# Designing a minibinder for a bacterial PIN domain-containing protein

Target sequence: MSYLLDTHVFLWALSNPDRIRSEIRALILNPLYPVFISAISAVEISIKQTLGKLQAPNNLEQEIEKRGFQTLALEYRHGARLRHLPNHHQDPFDRLLLAQALEESLTLITHDKKLTSYSAKVLLT

Starting binder: SSELKKRAPRAFIRFVRRQEKKGGEESDFKLVRFVNRFPELMKRIENGEDDEAAEALIEFFESN

Folding the sequences together gives this model.
């Protein structure tokens, strides 16, 4: 019962929570369920914001803390997990997030339907 | 510099895709190492610090 948000769901939780399904929004607001934000998301935001493809608040660590979310560091074992994933999706950040979720036994919350083909531990919102 | 600021993310994305495609233990290690280091690179570029070191790392991404 621990969750990892993909980058877009994290940004929705900050700025557009109504875009998250109400039952999933209730899960991520419940203090009994740990919710993680990956270091991979910080890198993705930095890249896409610099390229003009995404807008995000400047103080992501403070926003994570305010919501009771936890940060999750990227470790070698997360990268090694990629070898066991089918190559169904071309976005390397989404594949890294999925690999990290599987290795850490987290449920990945995503709006990307393509990721549900990898595992039952993907929750579509 | 403005040029490095745009060049670095593009070079890094291509580098990540090449490592993912190659696969294997060396590529897994490079992926994790440089995903973890990328935010520091961007801070250095944004602050105008040590452009020569930043440019060298970007060239590494472009050739690996």
């Amino acid at each position: 019962m621990s969750y990892l948000l993909d980058t877009h769901v994290f940004l929705w939780a900050l700025s557009n929570p109504d875009r998250i399904r109400s039952e999933i929004r209730a899960l991520i607001l419940n203090p009994l369920y740990p919710v993680f934000i990956s270091a991979i998301s910080a890198v993705e935001i930095s890249i896409k914001q610099t390229l003009g493809k995404l807008q995000a608040p400047n103080n992501l660590e403070q926003e994570i803390e305010k919501r009771g979310f936890q940060t999750l560091a990227l470790e070698y074992r997360h990268g090694a997990r990629l070898r066991h994933l089918p190559n169904h999706h071309q976005d390397p950040f989404d594949r890294l997030l999925l690999a990290q979720a599987l290795e850490e036994s987290l449920t990945l919350i995503t709006h990307d339907k393509k990721l549900t083909s990898y595992s039952a531990k993907v929750l579509l919102t | 510099s403005s040029e490095l600021k745009k060049r670095a993310p593009r070079a890094f994305i291509r580098f990540v895709r090449r490592q993912e495609k190659k696969g294997g233990e060396e590529s897994d290690f490079k992926l994790v190492r440089f995903v973890n280091r990328f935010p520091e690179l961007m801070k250095r570029i944004e602050n105008g610090e040590d452009d020569e070191a930043a440019e060298a790392l970007i060239e590494f991404f472009e050739s690996n």

Every structure and outcome here is a model's prediction of the interface, and none is a laboratory measurement.

## Candidate 1

Q: What does V16A, in the binder's first helix, do?

A: Predicted binding is far weaker. Binder Val16 rests against target Pro92, and with alanine the model cannot place the binder reliably. Valine's branched side chain probably fills space that a methyl group cannot.

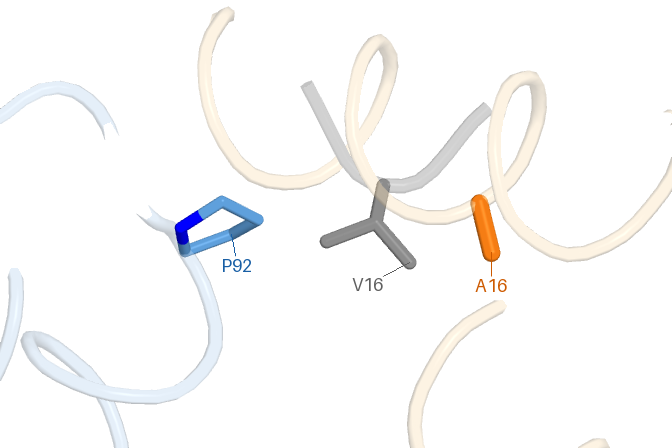
V16A beside target Pro92, with the old side chain gray, the new one orange and target residues blue. Dashes in these pictures mark polar contacts in a single prediction; a bond that most other predictions lack is treated as absent in the text.

## Candidate 2

Q: How does D51E, in the third helix, fare?

A: Predicted affinity falls. Neither acid contacts the target consistently, yet the binder shifts, and its Arg17 and Glu20 lose their packing against target Pro92 and Arg95, respectively. The contacts do not reveal why.

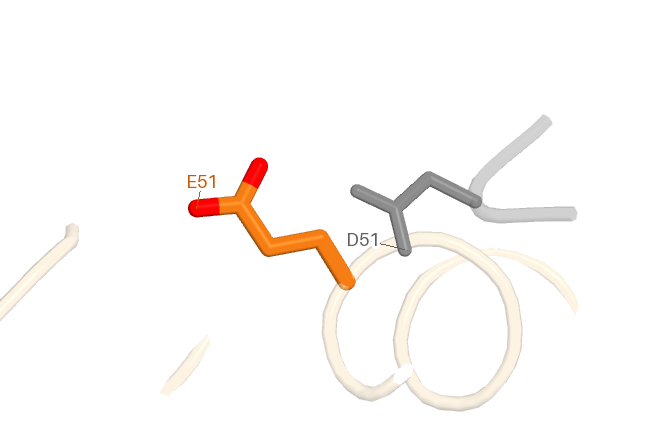
D51E, with no target residue near enough to draw.

## Candidate 3

Q: What follows from P9A, in the first helix?

A: Predicted affinity rises sharply, making this the best design so far. Alanine meets the same target residues as proline: Ile47, Thr50 and Leu51. Binder Ile13 trades target Ile47 for Phe93. Alanine suits a helix better than proline, so the benefit may lie in the backbone.

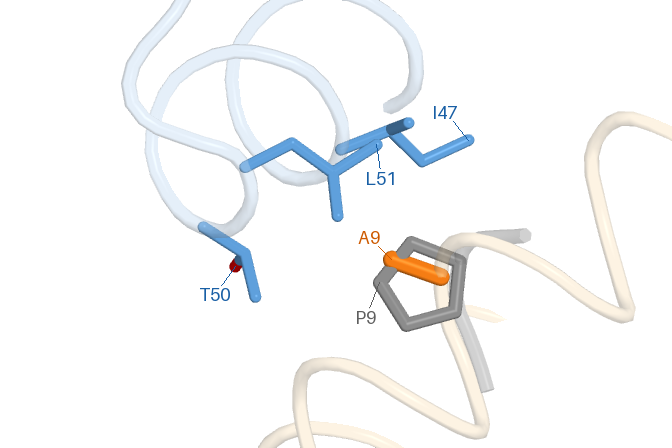
P9A with target Ile47, Thr50 and Leu51.

## Candidate 4

Q: What do K5G, F12Y, E20N and V32T do together?

A: The candidate ranks far worse. Binder Asn20 makes hydrogen bonds to target His89 and Asp91 but gives up Glu20's salt bridge to target Arg95. The more polar Thr32 leaves valine's site on target Leu74, Glu75 and Tyr76. Binder Tyr12 adds target Phe93, Gly5 still just brushes target Thr50, and the binder shifts. No single substitution can be blamed.

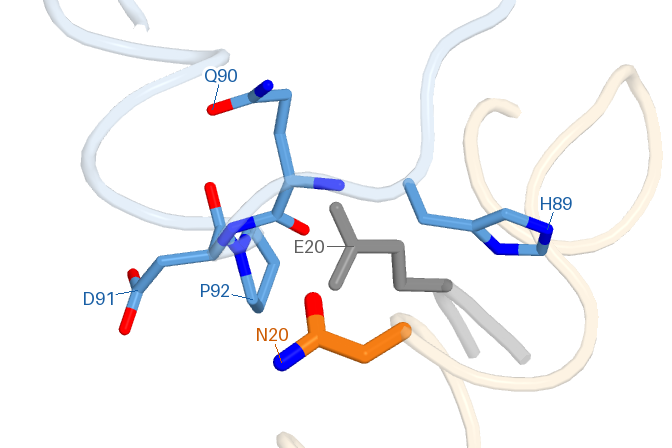
E20N with target His89, Gln90, Asp91 and Pro92.

## Candidate 5

Q: What about A9P, D28F, F34Y and E46Q?

A: This is a much poorer predicted binder. Restoring proline reverses the earlier gain at position 9 and could account for much of the loss. Binder Phe28 also reaches target Leu82 but cannot keep aspartate's salt bridge to target Arg83. Binder Tyr34 stays clear of the target, and Gln46 only grazes its Thr50.

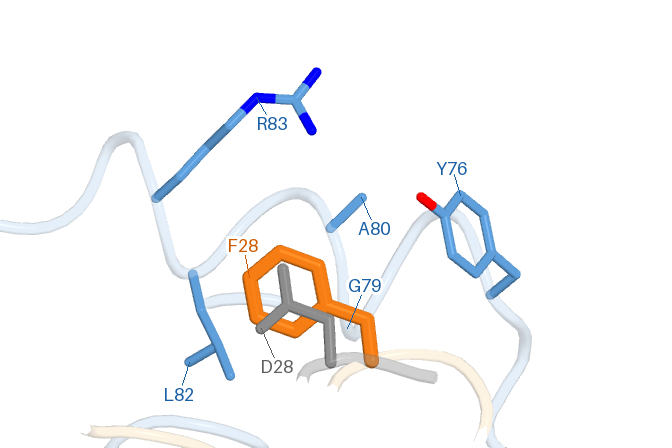
D28F with target Tyr76, Gly79, Ala80, Leu82 and Arg83.

## Candidate 6

Q: How does E20F combine with V32L?

A: Predicted affinity drops steeply, and no dependable binding arrangement emerges. Binder Glu20 had paired with target Arg95, while Val32 lay against target Leu74, Glu75 and Tyr76. Losing the charge or crowding the valine site could each be responsible.

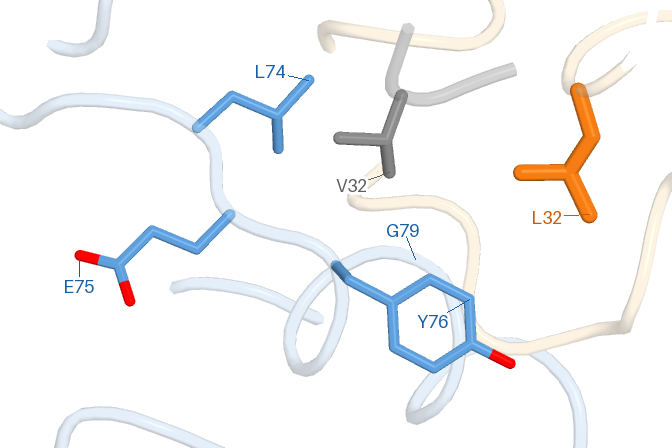
V32L with target Leu74, Glu75, Tyr76 and Gly79.

## Candidate 7

Q: What is the effect of E20H with P39L?

A: Predicted binding is stronger, and both substitutions carry forward. Binder His20 keeps target Pro92, while the salt bridge to target Arg95 passes to binder Asp28. In the second helix, Leu39 covers target Ala42 as well as proline's partner, Val43. Extra nonpolar contact and a steadier helix may help, though neither substitution is tested alone.

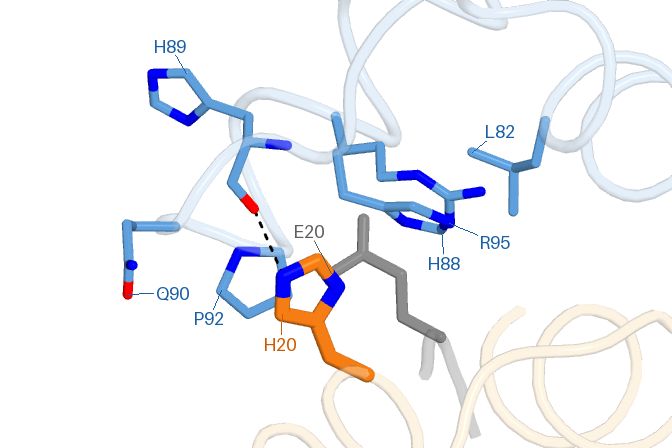
E20H with target Leu82, His88, His89, Gln90, Pro92 and Arg95.

## Candidate 8

Q: How do F12A, I13L, H20F and D28L fare?

A: The result ranks worse than the best design so far. Binder Phe20 spreads over target Leu82, Pro92, Arg95 and Leu96, but Leu28 forfeits the Arg95 salt bridge. Binder Ala12 touches target Ile47 instead of Val43, and Leu13 loses Ile47. These changes may outweigh the new packing. Since phenylalanine can fit at position 20, suspicion in candidate 6 leans toward V32L.

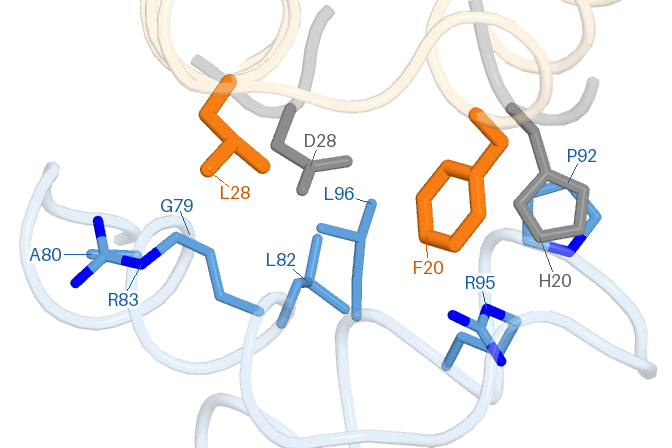
H20F and D28L with target Gly79, Ala80, Leu82, Arg83, Pro92, Arg95 and Leu96.

## Candidate 9

Q: What does F29D, in the second helix, do?

A: Predicted affinity holds about level, so the substitution is not kept. Binder Phe29 covers target Tyr76, Gly79 and Ala80, whereas aspartate retains only Tyr76. Binder Asp28's bridge to target Arg95 also disappears. Neither the ring nor that bridge seems essential.

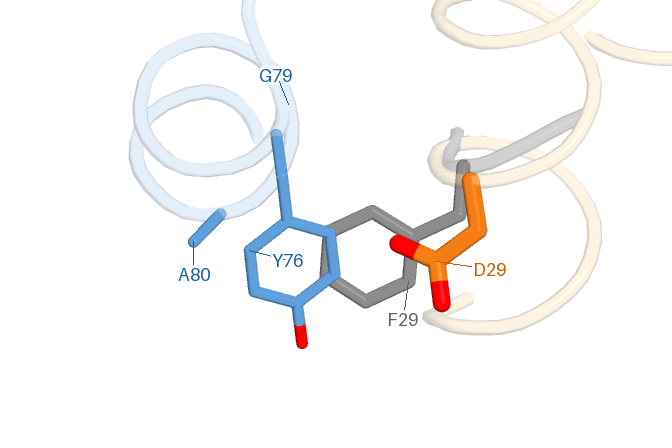
F29D with target Tyr76, Gly79 and Ala80.

## Candidate 10

Q: And L31M, in the same helix?

A: It ranks about the same and is set aside. Binder Leu31 has no consistent target partner, and the longer methionine only skims target Leu82, probably too lightly to matter. Target Arg95 gains contact with binder His20 but loses its bridge to Asp28.

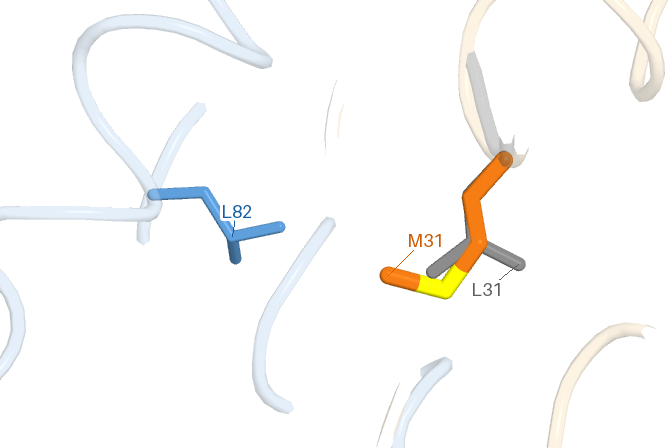
L31M beside target Leu82.

## Candidate 11

Q: What comes of K5Q, F29N, F34A and V35L?

A: Predicted binding is essentially unchanged, and the set is not adopted. Binder Leu35 keeps valine's contacts with target Val43 and Leu74 but drops Ile40, while Asn29 retains only target Tyr76. Binder Gln5, like lysine, brushes target Thr50, and position 34 remains off the interface. The substitutions may be harmless or may cancel out.

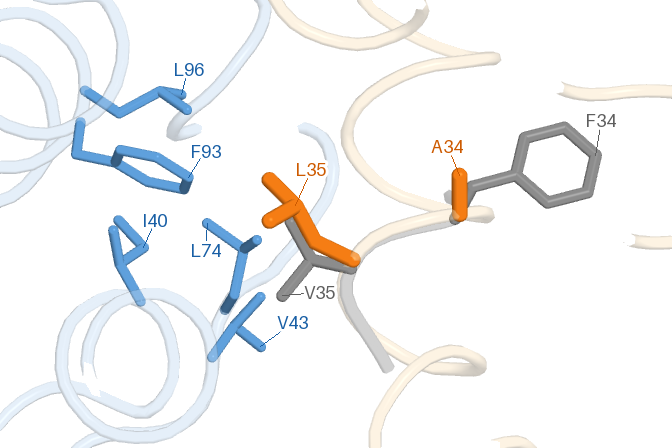
V35L and F34A with target Ile40, Val43, Leu74, Phe93 and Leu96.

## Candidate 12

Q: What does K5N do alone?

A: Predicted affinity falls a long way. Both side chains merely graze target Thr50, so direct contact does not explain it. Farther along, binder Ile13 and Val16 lose target Phe93. Asparagine favors helices less than lysine or glutamine and may unsettle the first helix.

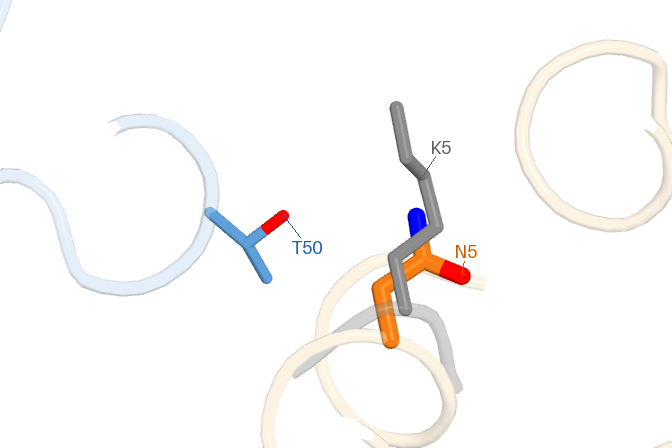
K5N beside target Thr50.

## Candidate 13

Q: How does F29M compare?

A: It is a comparable predicted binder and is not retained. Methionine keeps phenylalanine's contacts with target Tyr76 and Gly79 but misses Ala80. Together with F29D, this suggests a tolerant position.

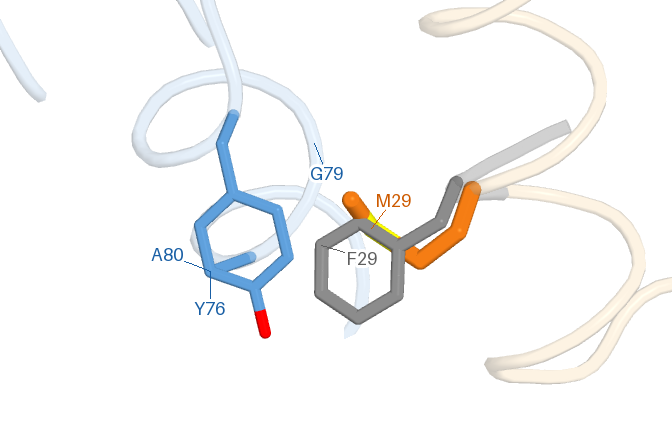
F29M with target Tyr76, Gly79 and Ala80.

## Candidate 14

Q: What happens with F29N, L31M, R33K and V35L?

A: This is a better predicted binder and becomes the best design so far. Binder Met31 now reaches target Leu96, and Lys33 joins Asn29 against target Tyr76, where Arg33 had no lasting contact. Binder Leu35 holds target Val43 and Leu74, and Asp28 switches its salt bridge from target Arg95 to Arg83. Only R33K is new, but it is never isolated, so the gain may depend on the combination.

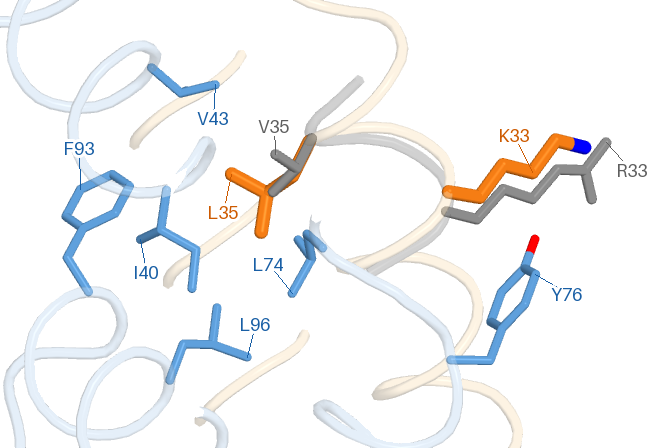
V35L and R33K with target Ile40, Val43, Leu74, Tyr76, Phe93 and Leu96.

## Candidate 15

Q: What do K5T, K6L, H20N and F38L do?

A: Predicted binding weakens greatly, with no convincing placement of the binder. Previously, binder His20 lay against target Pro92 and Arg95, Phe38 covered target Val43 and Ile47, and both lysines skimmed target Thr50. Removing the rings may cost packing, and threonine may weaken the first helix, but these effects cannot be separated.

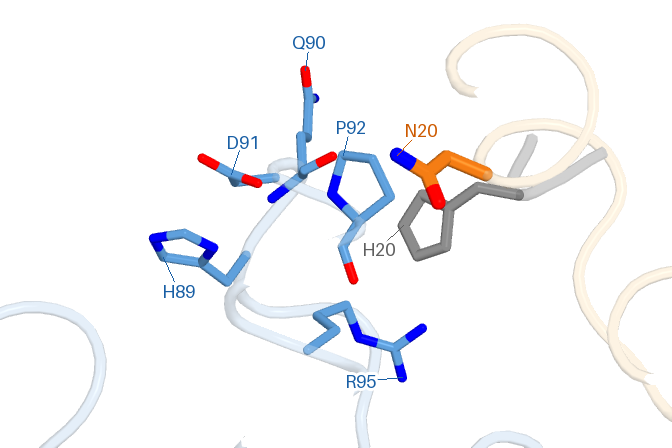
H20N with target His89, Gln90, Asp91, Pro92 and Arg95.

## Candidate 16

Q: How does V16A fare alongside E46R?

A: Predicted affinity declines. Binder Ala16 no longer reaches target Pro92, and neither glutamate nor arginine at position 46 engages the target consistently. Given candidate 1, the smaller side chain at position 16 is the likelier cause.

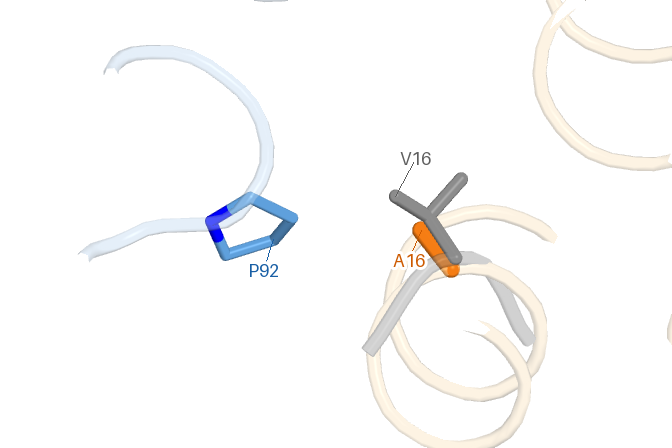
V16A beside target Pro92.

## Candidate 17

Q: What results from R10L, R17F, V32L and L35Q?

A: The candidate ranks far worse, and the model settles on no trustworthy complex. Binder Arg10 had rested on target Leu51, and Arg17 had grazed target Pro92. V32L again enlarges the side chain facing target Leu74 to Tyr76, while L35Q puts a polar amide where leucine met target Val43 and Leu74. Both are plausible, unproven causes.

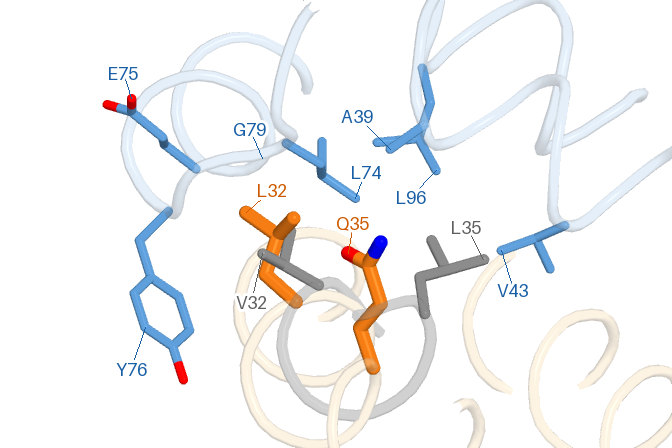
V32L and L35Q with target Ala39, Val43, Leu74, Glu75, Tyr76, Gly79 and Leu96.

## Candidate 18

Q: What does V32F do with F38M?

A: Predicted binding is much weaker. Binder Phe32 adds target Gly79 to valine's contacts, and Met38 keeps target Val43 and Ile47. However, the binder shifts, its Asp28 loses the bridge to target Arg83, and its Arg17 approaches the likewise positive target Lys53. The bulky ring may force this movement, though F38M could contribute.

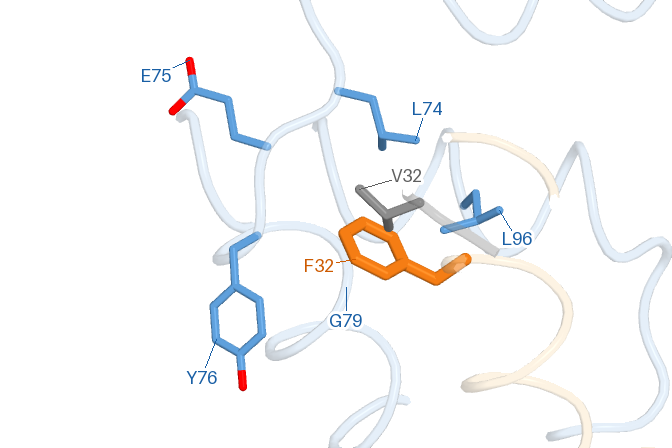
V32F with target Leu74, Glu75, Tyr76, Gly79 and Leu96.

## What this target wants from a binder

The best design overall is candidate 14, carrying P9A, E20H, F29N, L31M, R33K, V35L and P39L. It is a far better predicted binder than the start, with a confidently modelled interface.

Final sequence: SSELKKRAARAFIRFVRRQHKKGGEESDNKMVKFLNRFLELMKRIENGEDDEAAEALIEFFESN

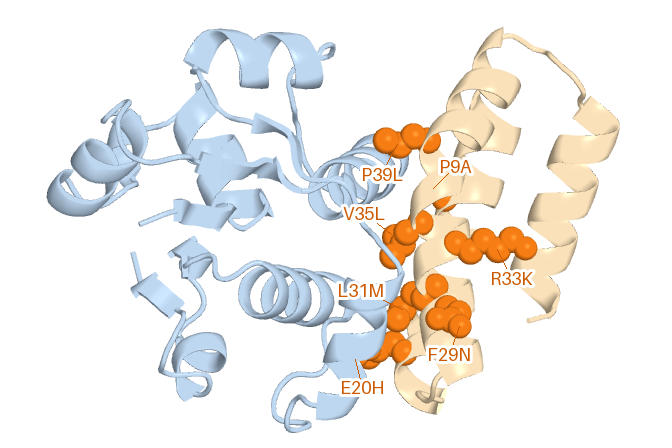
The final complex, with the target pale blue, the binder pale orange and side chains that differ from the start as orange spheres.

The predictions favor a largely nonpolar face formed by the binder's first two helices. In the first, they favor Ala9 against target Ile47, Thr50 and Leu51, and Val16 against target Pro92; single substitutions support both. Binder Phe12 and Ile13 cover target Val43, Ile47 and Phe93, and the His20 ring lies against target Pro92 and Arg95.

In the second helix, the predictions favor compact Val32 against target Leu74 to Tyr76. Every replacement ranks far worse, though always with other substitutions. Nonpolar binder Leu35, Phe38 and Leu39 surround target Val43, and Met31 reaches target Leu96. For polar contacts, binder Asp28 pairs with target Arg83, and Asn36 hydrogen-bonds to the backbone of target Leu74. Binder position 29 accepts varied chemistry.

The predictions argue against proline at binder position 9, alanine at 16, asparagine at 5 and, less conclusively, a larger or more polar residue at 32. Even substitutions with little or no target contact, such as K5N and D51E, can lower predicted affinity.